The target is a DUF1259 domain-containing protein from Bacillaceae.

Target sequence: MLNSLLFKFIISRIPSRSAIPAGITFESLNMQRNALNLGEVAVLQEELPSFVSALVRNILIVSAIHNHWIFTNPTILYVHFQSVEPPLTFARKFADSFSVLRH

Starting minibinder sequence: MIRKIPDRYYSNDPDVEKVNAYEIELEDGRIIAVYVILLKKGSAVLFLENEEGRGMFFFSDGNFTDEEVARAIEEFEEAQ

Backbone model:
Amino acid sequence: MLNSLLFKFIISRIPSRSAIPAGITFESLNMQRNALNLGEVAVLQEELPSFVSALVRNILIVSAIHNHWIFTNPTILYVHFQSVEPPLTFARKFADSFSVLRH
Amino acid sequence: MIRKIPDRYYSNDPDVEKVNAYEIELEDGRIIAVYVILLKKGSAVLFLENEEGRGMFFFSDGNFTDEEVARAIEEFEEAQ
């Protein structure tokens, strides 16, 4: 299971389940079995420094960090990261990086 | 229709303990390759890929159940 973190997420004082926790995909897989690997992970604001540090340590490119909403409780940020490498290599790097997040 | 296939891609990786590979033909004729990969560390990775070279990943601390694989296939089909 890529994501098992479910927590209350408040928008305009109403609980919401609209936050997508994680999306890990690849595309343009070639004959050498390299692909464009793309990740998007929702994190709590306090988790951001450690998660970004882990991604960088695993030599993944952090390509975007942004909110979908800014008046929320808790504050949720989406981290995008990418690589061009075999999908299994990317999967192992992601798993290592993801392990720093609290559940 | 589900057909077990030999794996040509992941079994040679030094971190991989076992690979079960399958080819699934959807009702509309699209083909999905499914790789259930057990790592030597005991965790597992599920890869789904289509004929166009797009795919998804799923992770587990242990083996994937048949139900989890079925849900992953449904999610991948819907994402296409």
């Amino acid at each position: 299971m890529l994501n098992s973190l479910l927590f209350k997420f408040i928008i305009s004082r109403i609980p919401s389940r609209s936050a997508i926790p994680a999306g890990i995909t690849f595309e343009s897989l070639n004959m050498q079995r390299n692909a464009l690997n793309l990740g998007e992970v929702a994190v709590l604001q306090e988790e951001l420094p450690s998660f970004v540090s882990a991604l960088v340590r695993n030599i993944l490119i952090v390509s975007a960090i942004h909110n979908h909403w800014i008046f929320t409780n808790p504050t949720i940020l989406y981290v995008h990261f990418q690589s061009v490498e075999p999908p299994l290599t990317f999967a192992r790097k992601f798993a290592d990086s993801f392990s720093v997040l609290r559940h | 229709m589900i057909r077990k296939i030999p794996d040509r891609y992941y079994s040679n990786d030094p971190d991989v303990e076992k690979v079960n590979a399958y080819e699934i033909e959807l009702e509309d004729g699209r083909i999905i390759a499914v790789y259930v990969i057990l790592l030597k560390k005991g965790s597992a990775v599920l890869f789904l890929e289509n004929e166009e070279g797009r795919g998804m990943f799923f992770f587990s601390d242990g083996n994937f159940t048949d139900e989890e694989v079925a849900r992953a296939i449904e999610e991948f089909e819907e994402a296409q």

Every structure and outcome here comes from computational prediction of the binding interface, and none is measured.

Binder Phe59, on strand 5, makes a backbone hydrogen bond with target Met1 and rests against target Leu2, Ala91, Phe94 and Ala95. Does the Phe59Leu variant outperform the starting design at predicted binding?

Yes, it outperforms and becomes the reference, the design on which further substitutions are built and judged. Leu59 keeps only target Phe94 and Ala95. Nearby, binder Phe57 gains target Phe94 and loses Thr25, Phe26 and Pro87. A smaller hydrophobic side chain may fit more easily against the target helix, though the contacts alone do not explain the gain.

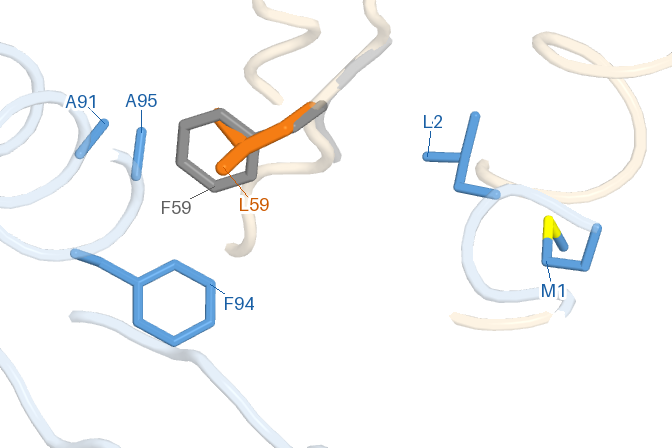
Phe59Leu, with the old side chain in gray, the new one in orange, and target Met1, Leu2, Ala91, Phe94 and Ala95 in blue. Only one of the repeated predictions is pictured each time, with dashes for its possible hydrogen bonds; a bond that most other predictions lack is treated as absent in the text.

Binder Gly53, on strand 5, forms backbone hydrogen bonds with target Ser28 and Leu29. Up, down, or flat: predicted binding after Gly53Glu?

Down, by a large margin. The binder can no longer be placed on the target with confidence. Glycine probably lets the two backbones approach closely, leaving little room for a long, charged side chain.

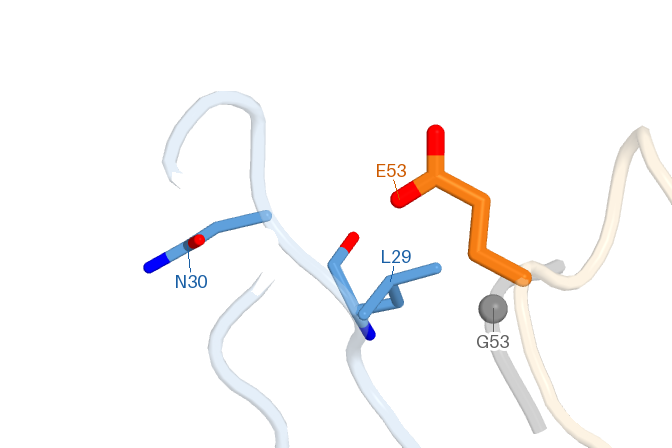
Gly53Glu, shown with target Leu29 and Asn30.

Binder Glu75, on helix 1, only grazes target Met1. Say we engineer Glu75Ala into the binder. Gain, loss, or no real change in predicted binding?

No real change, so the reference keeps Glu75. Ala75 has no lasting contact with the target, and the glutamate's light touch seems to contribute little.

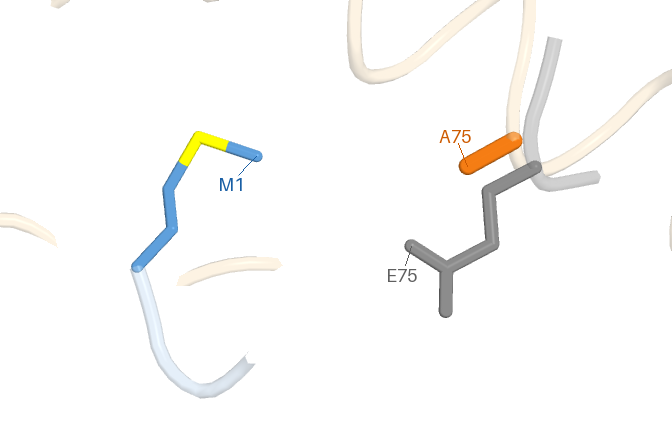
Glu75Ala, shown with target Met1.

Binder Phe47, on strand 4, lies against target Phe26, Pro87, Leu88 and Ala91. Is the Phe47His variant predicted to outperform the reference at binding?

No, it underperforms badly, and no reliable bound arrangement emerges. Histidine keeps a ring but adds polar nitrogens, which would probably lack hydrogen-bond partners in this hydrophobic patch.

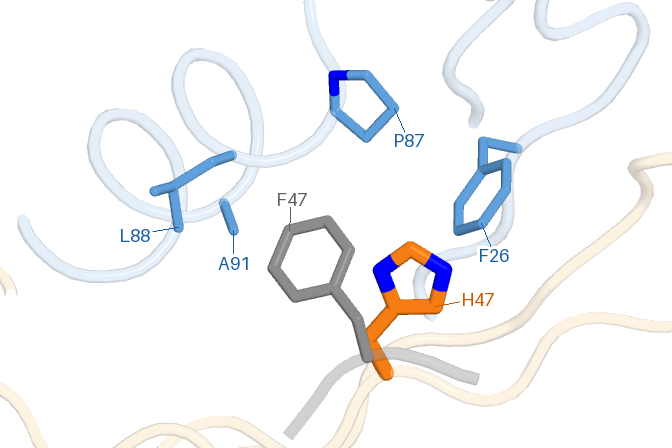
Phe47His, shown with target Phe26, Pro87, Leu88 and Ala91.

Binder Phe58 sits on strand 5 without consistently touching the target. Up, down, or flat: modelled binding after Phe58Tyr?

Flat, and Phe58 stays. Tyr58 reaches target Met1, but a contact with the possibly mobile end of a chain may be worth little.

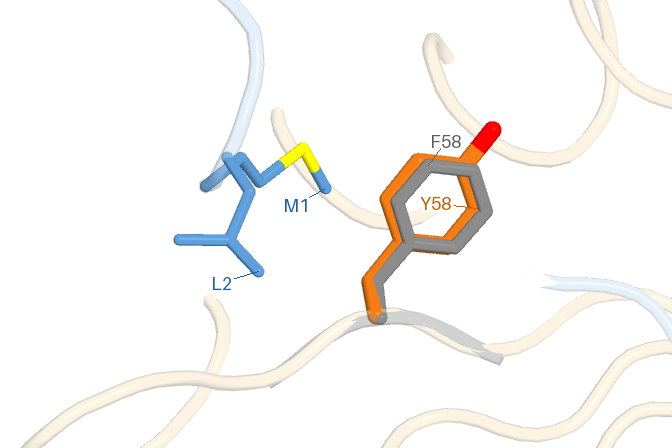
Phe58Tyr, shown with target Met1 and Leu2.

Binder Asp13, in a loop, touches target Leu88 and forms a salt bridge with target Arg92. Say we introduce Asp13Trp. Gain, loss, or no real change in computed binding?

Loss. Trp13 spreads across target Pro86, Leu88, Thr89 and Arg92, but the salt bridge is gone. The wider contact apparently fails to make up for removing a negative charge beside the arginine.

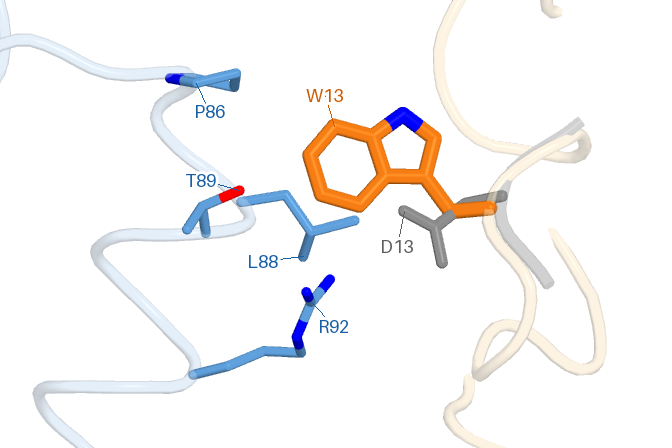
Asp13Trp, shown with target Pro86, Leu88, Thr89 and Arg92.

Binder Asp15, another loop residue, also lies against target Arg92 and forms a salt bridge with it. Does the Asp15Thr variant outperform the reference at predicted binding?

No, they perform alike, and Asp15 is retained. Thr15 still touches target Arg92 and exchanges the salt bridge for a hydrogen bond. A neutral polar partner seems sufficient here, perhaps because binder Asp13 still supplies a negative charge.

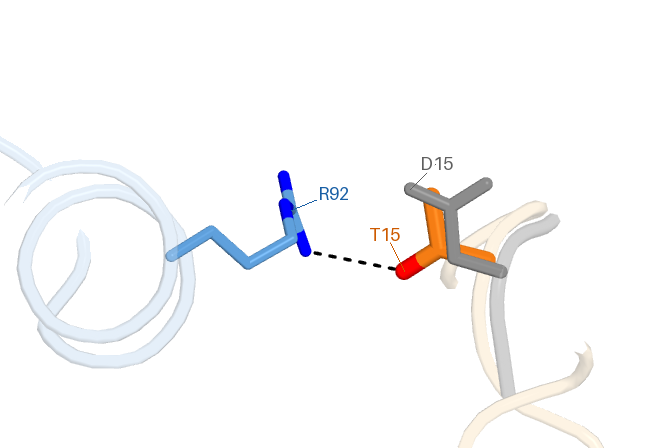
Asp15Thr, shown with target Arg92.

Binder Gly55, on strand 5, pairs with target strand residue Phe26 through a backbone hydrogen bond. Up, down, or flat: expected binding after Gly55Ile?

Down, sharply. The prediction yields no trustworthy placement of the binder. A likely reason is that a bulky, branched side chain crowds the place where the two strands meet.

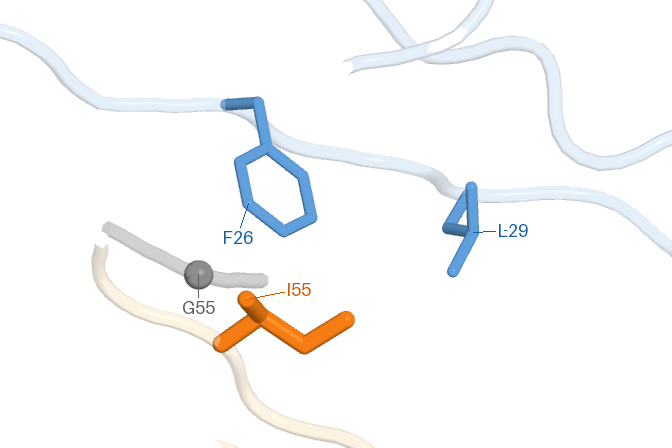
Gly55Ile, shown with target Phe26 and Leu29.

Binder Phe57, on strand 5, contacts Ile24 on the target's strand and Phe90, Ala91 and Phe94 on its helix. Say we engineer in Phe57Ile. Gain, loss, or no real change in predicted binding?

Gain, and Ile57 joins Leu59 in the reference. Ile57 nestles against target Ile24, Phe26 and Phe90 and makes a backbone hydrogen bond with Ile24, a bond present in the starting design but absent with Phe59Leu alone. Isoleucine branches at its beta carbon, a shape that favors strands, so it may support the pairing while fitting the hydrophobic surface more easily than a ring.

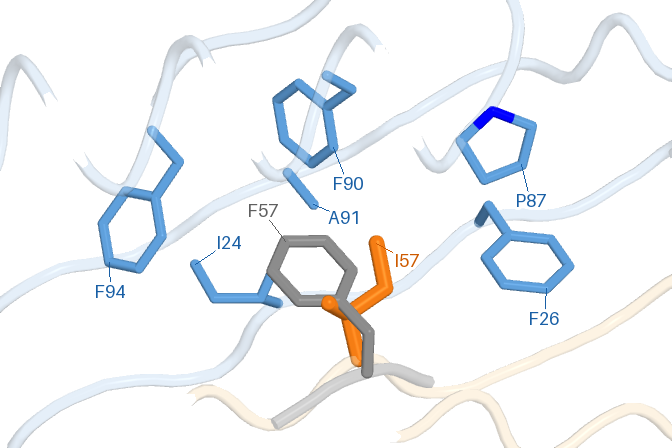
Phe57Ile, shown with target Ile24, Phe26, Pro87, Phe90, Ala91 and Phe94.

Binder Ile57 now bonds to the backbone of target Ile24 and touches Ile24, Phe26 and Phe90. Does the Ile57Thr variant outperform the reference at modelled binding?

No, they perform alike, so Ile57 stays. Thr57 keeps the hydrogen bond and packing with target Ile24 but loses Phe26 and Phe90, while binder Phe47 loses target Ala91. Threonine is also beta-branched, which suggests that a compact, strand-friendly shape matters more here than the extent of hydrophobic contact.

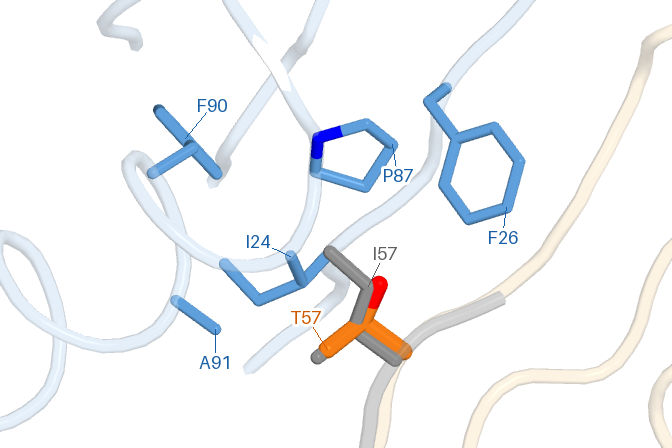
Ile57Thr, shown with target Ile24, Phe26, Pro87, Phe90 and Ala91.

In the current reference, binder loop residue Asp15 meets the target only through its salt bridge with Arg92. Up, down, or flat: predicted binding after Asp15Glu?

Flat, and the reference is unchanged. The longer Glu15 preserves the salt bridge and also leans against target Arg92. Together with the threonine result, this suggests that the position tolerates several polar partners for the flexible arginine.

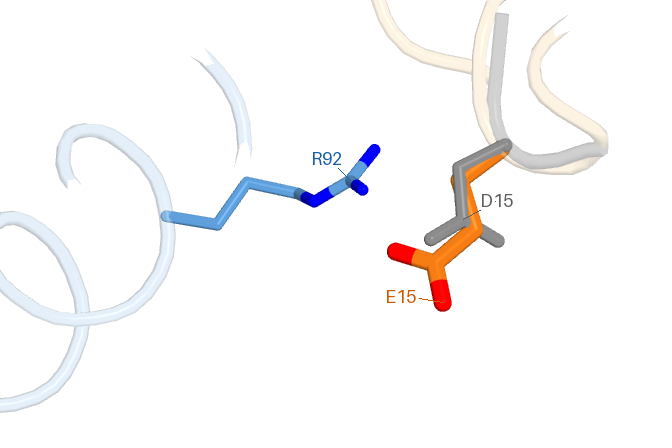
Asp15Glu, shown with target Arg92.

Binder Ile57 sits among target Ile24, Phe26 and Phe90, with its backbone bonded to Ile24. Say we make the substitution Ile57Tyr. Gain, loss, or no real change in expected binding?

Loss, and a large one. Yet Tyr57 keeps the backbone bond, touches target Ile24, Thr25, Phe26, Pro87, Phe90 and Ala91, and hydrogen-bonds to target Asn37. Binder Met56 also gains target Thr25, while binder Glu68 bonds to the backbone of target Met1 and binder Ala72 touches that residue. These added contacts do not explain the result. The large ring may strain the fit, or its hydroxyl may be costly to bury.

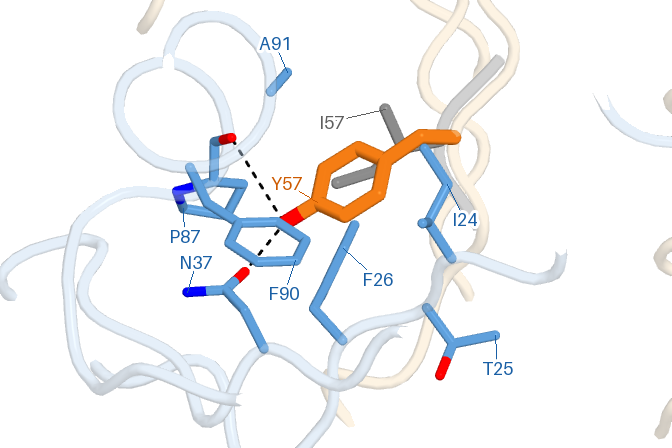
Ile57Tyr, shown with target Ile24, Thr25, Phe26, Asn37, Pro87, Phe90 and Ala91.

Binder Gly55 contributes a backbone hydrogen bond to target Phe26. Is the Gly55Met variant predicted to outperform the reference at binding?

No, it underperforms severely, with no dependable model of the complex. Flexible, unbranched methionine fares much as isoleucine does here, so the likely problem is a lack of room for a sizeable side chain of either shape.

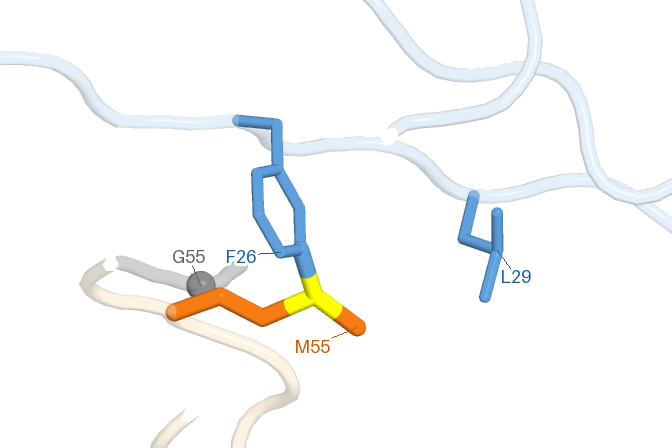
Gly55Met, shown with target Phe26 and Leu29.

Binder Arg54, between the two glycines of strand 5, rests on target Glu27. Up, down, or flat: computed binding after Arg54Phe?

Flat, so Arg54 remains. Phe54 lies against target Thr25 instead, while binder Asp15 gains packing with target Arg92 and binder Ile57 with target Ala91. That such different side chains score alike suggests a permissive position, plausibly because neighboring residues in a strand point to opposite faces.

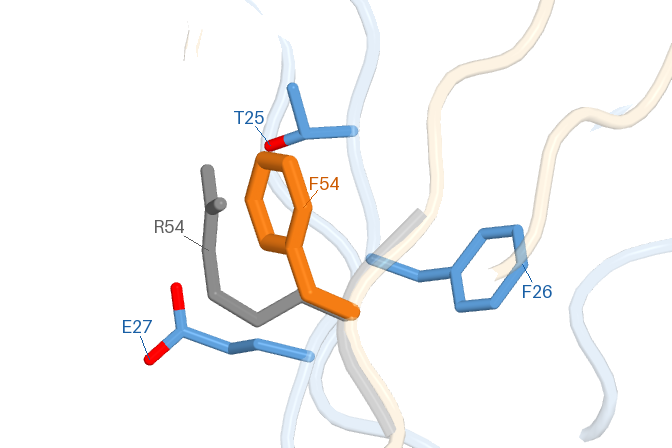
Arg54Phe, shown with target Thr25, Phe26 and Glu27.

Binder Ile57 combines its backbone bond to target Ile24 with side-chain contacts to Ile24, Phe26 and Phe90. Say we engineer Ile57Trp into the binder. Gain, loss, or no real change in predicted binding?

Loss, by a wide margin. Trp57 touches target Ile24, Phe26, Phe90, Ala91 and Phe94, but the backbone bond disappears and binder Phe47 loses target Ala91. The bulky ring may wedge the strands apart. Phenylalanine, tyrosine and tryptophan all rank below isoleucine here, consistent with limited space.

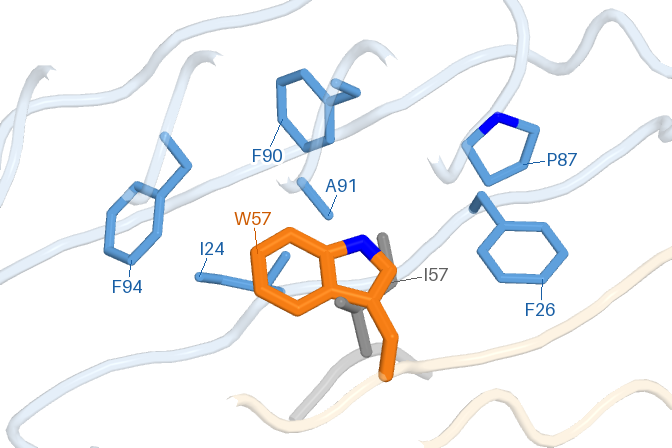
Ile57Trp, shown with target Ile24, Phe26, Pro87, Phe90, Ala91 and Phe94.

Binder Phe47, on strand 4, now touches target Pro87, Leu88 and Ala91. Does the Phe47Ile variant outperform the reference at modelled binding?

Yes, it outperforms, and Ile47 is carried forward with Ile57 and Leu59. Ile47 keeps target Pro87 and Leu88 and trades Ala91 for Phe26. Binder Val45, Met56 and Asp15 gain packing with target Leu88, Thr25 and Arg92, respectively. Given the histidine result, the site appears to need hydrophobic character without needing a ring, and the smaller isoleucine may let its neighbors settle closer.

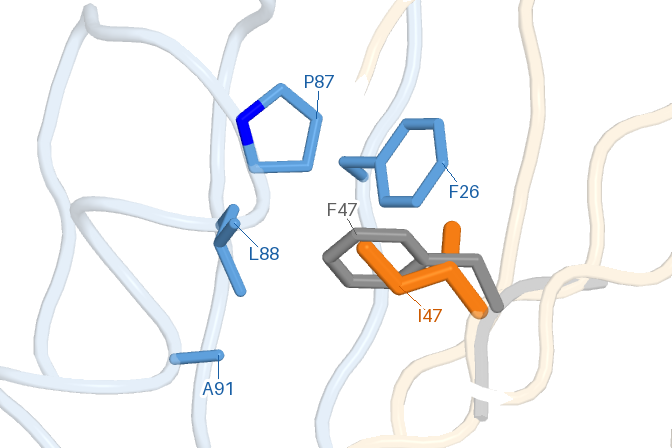
Phe47Ile, shown with target Phe26, Pro87, Leu88 and Ala91.

Binder Glu68, on helix 1, lies against target Met1. Up, down, or flat: predicted binding after Glu68Asp?

Flat, and Glu68 is kept. The shorter Asp68 only brushes target Met1, another sign that contact with this end of the target probably counts for little.

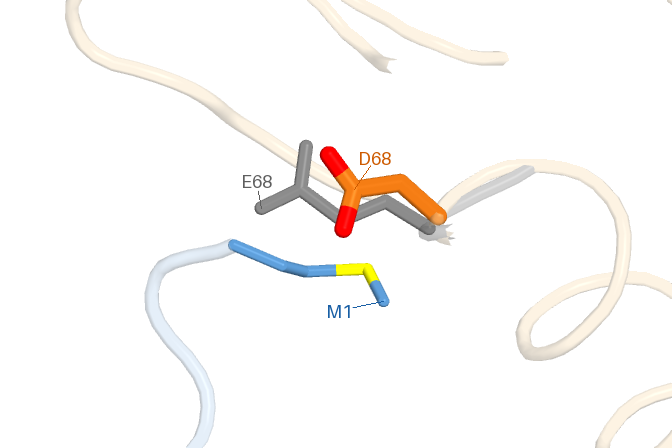
Glu68Asp, shown with target Met1.

Binder Tyr9, in a loop, rests against target Arg33. Say we introduce Tyr9Phe. Gain, loss, or no real change in computed binding?

No real change, and Tyr9 stays. Phe9 makes the same contact with target Arg33, so the tyrosine hydroxyl appears dispensable.

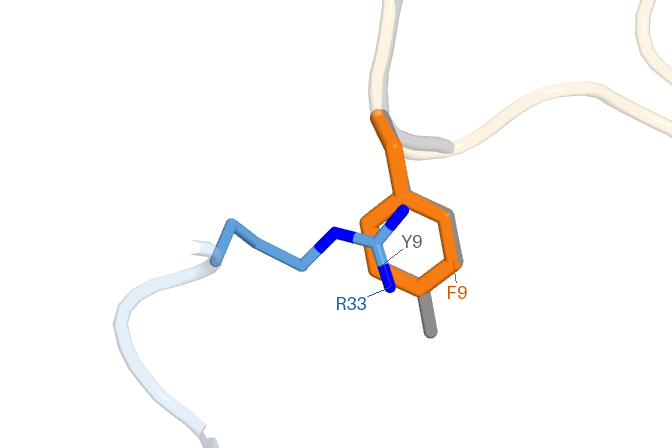
Tyr9Phe, shown with target Arg33.

The best design overall carries Phe47Ile + Phe57Ile + Phe59Leu. Its predicted binding ranks far above that of the starting design, and its interface is modelled with confidence.

Final sequence: MIRKIPDRYYSNDPDVEKVNAYEIELEDGRIIAVYVILLKKGSAVLILENEEGRGMIFLSDGNFTDEEVARAIEEFEEAQ

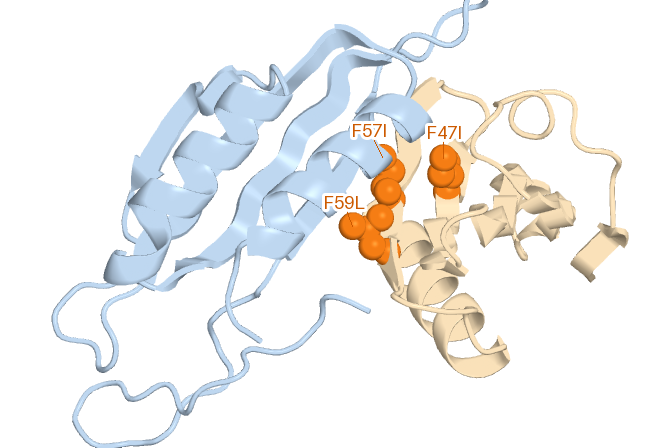
The whole final complex, with the target in pale blue, the binder in pale orange, and the side chains from Phe47Ile + Phe57Ile + Phe59Leu as orange spheres.

Against this target, the predictions favor a binder strand that pairs backbone to backbone with target Ile24, Phe26, Ser28 and Leu29. Binder positions 53, 55 and 57 carry that pairing, and 53 and 55 are best left as glycine. Beside them, the hydrophobic surface formed by the target's strand and helix favors moderately sized binder side chains: isoleucine at 47, a compact beta-branched residue such as isoleucine or threonine at 57, and leucine at 59.

Around this core, the predictions favor aspartate at binder position 13 and an acidic or hydrogen-bonding residue at 15, both facing target Arg92. Binder Tyr10 and Glu49 engage target Arg33 through a hydrogen bond and a salt bridge, though no trial tests their importance. Binder positions 9, 54, 58, 68 and 75 are indifferent to the substitutions tried. The changes to avoid in the binder are added bulk at 53 or 55, a polar ring at 47, large aromatics at 57, and trading the salt bridge at 13 for a bulky ring, even where the new residue touches more of the target.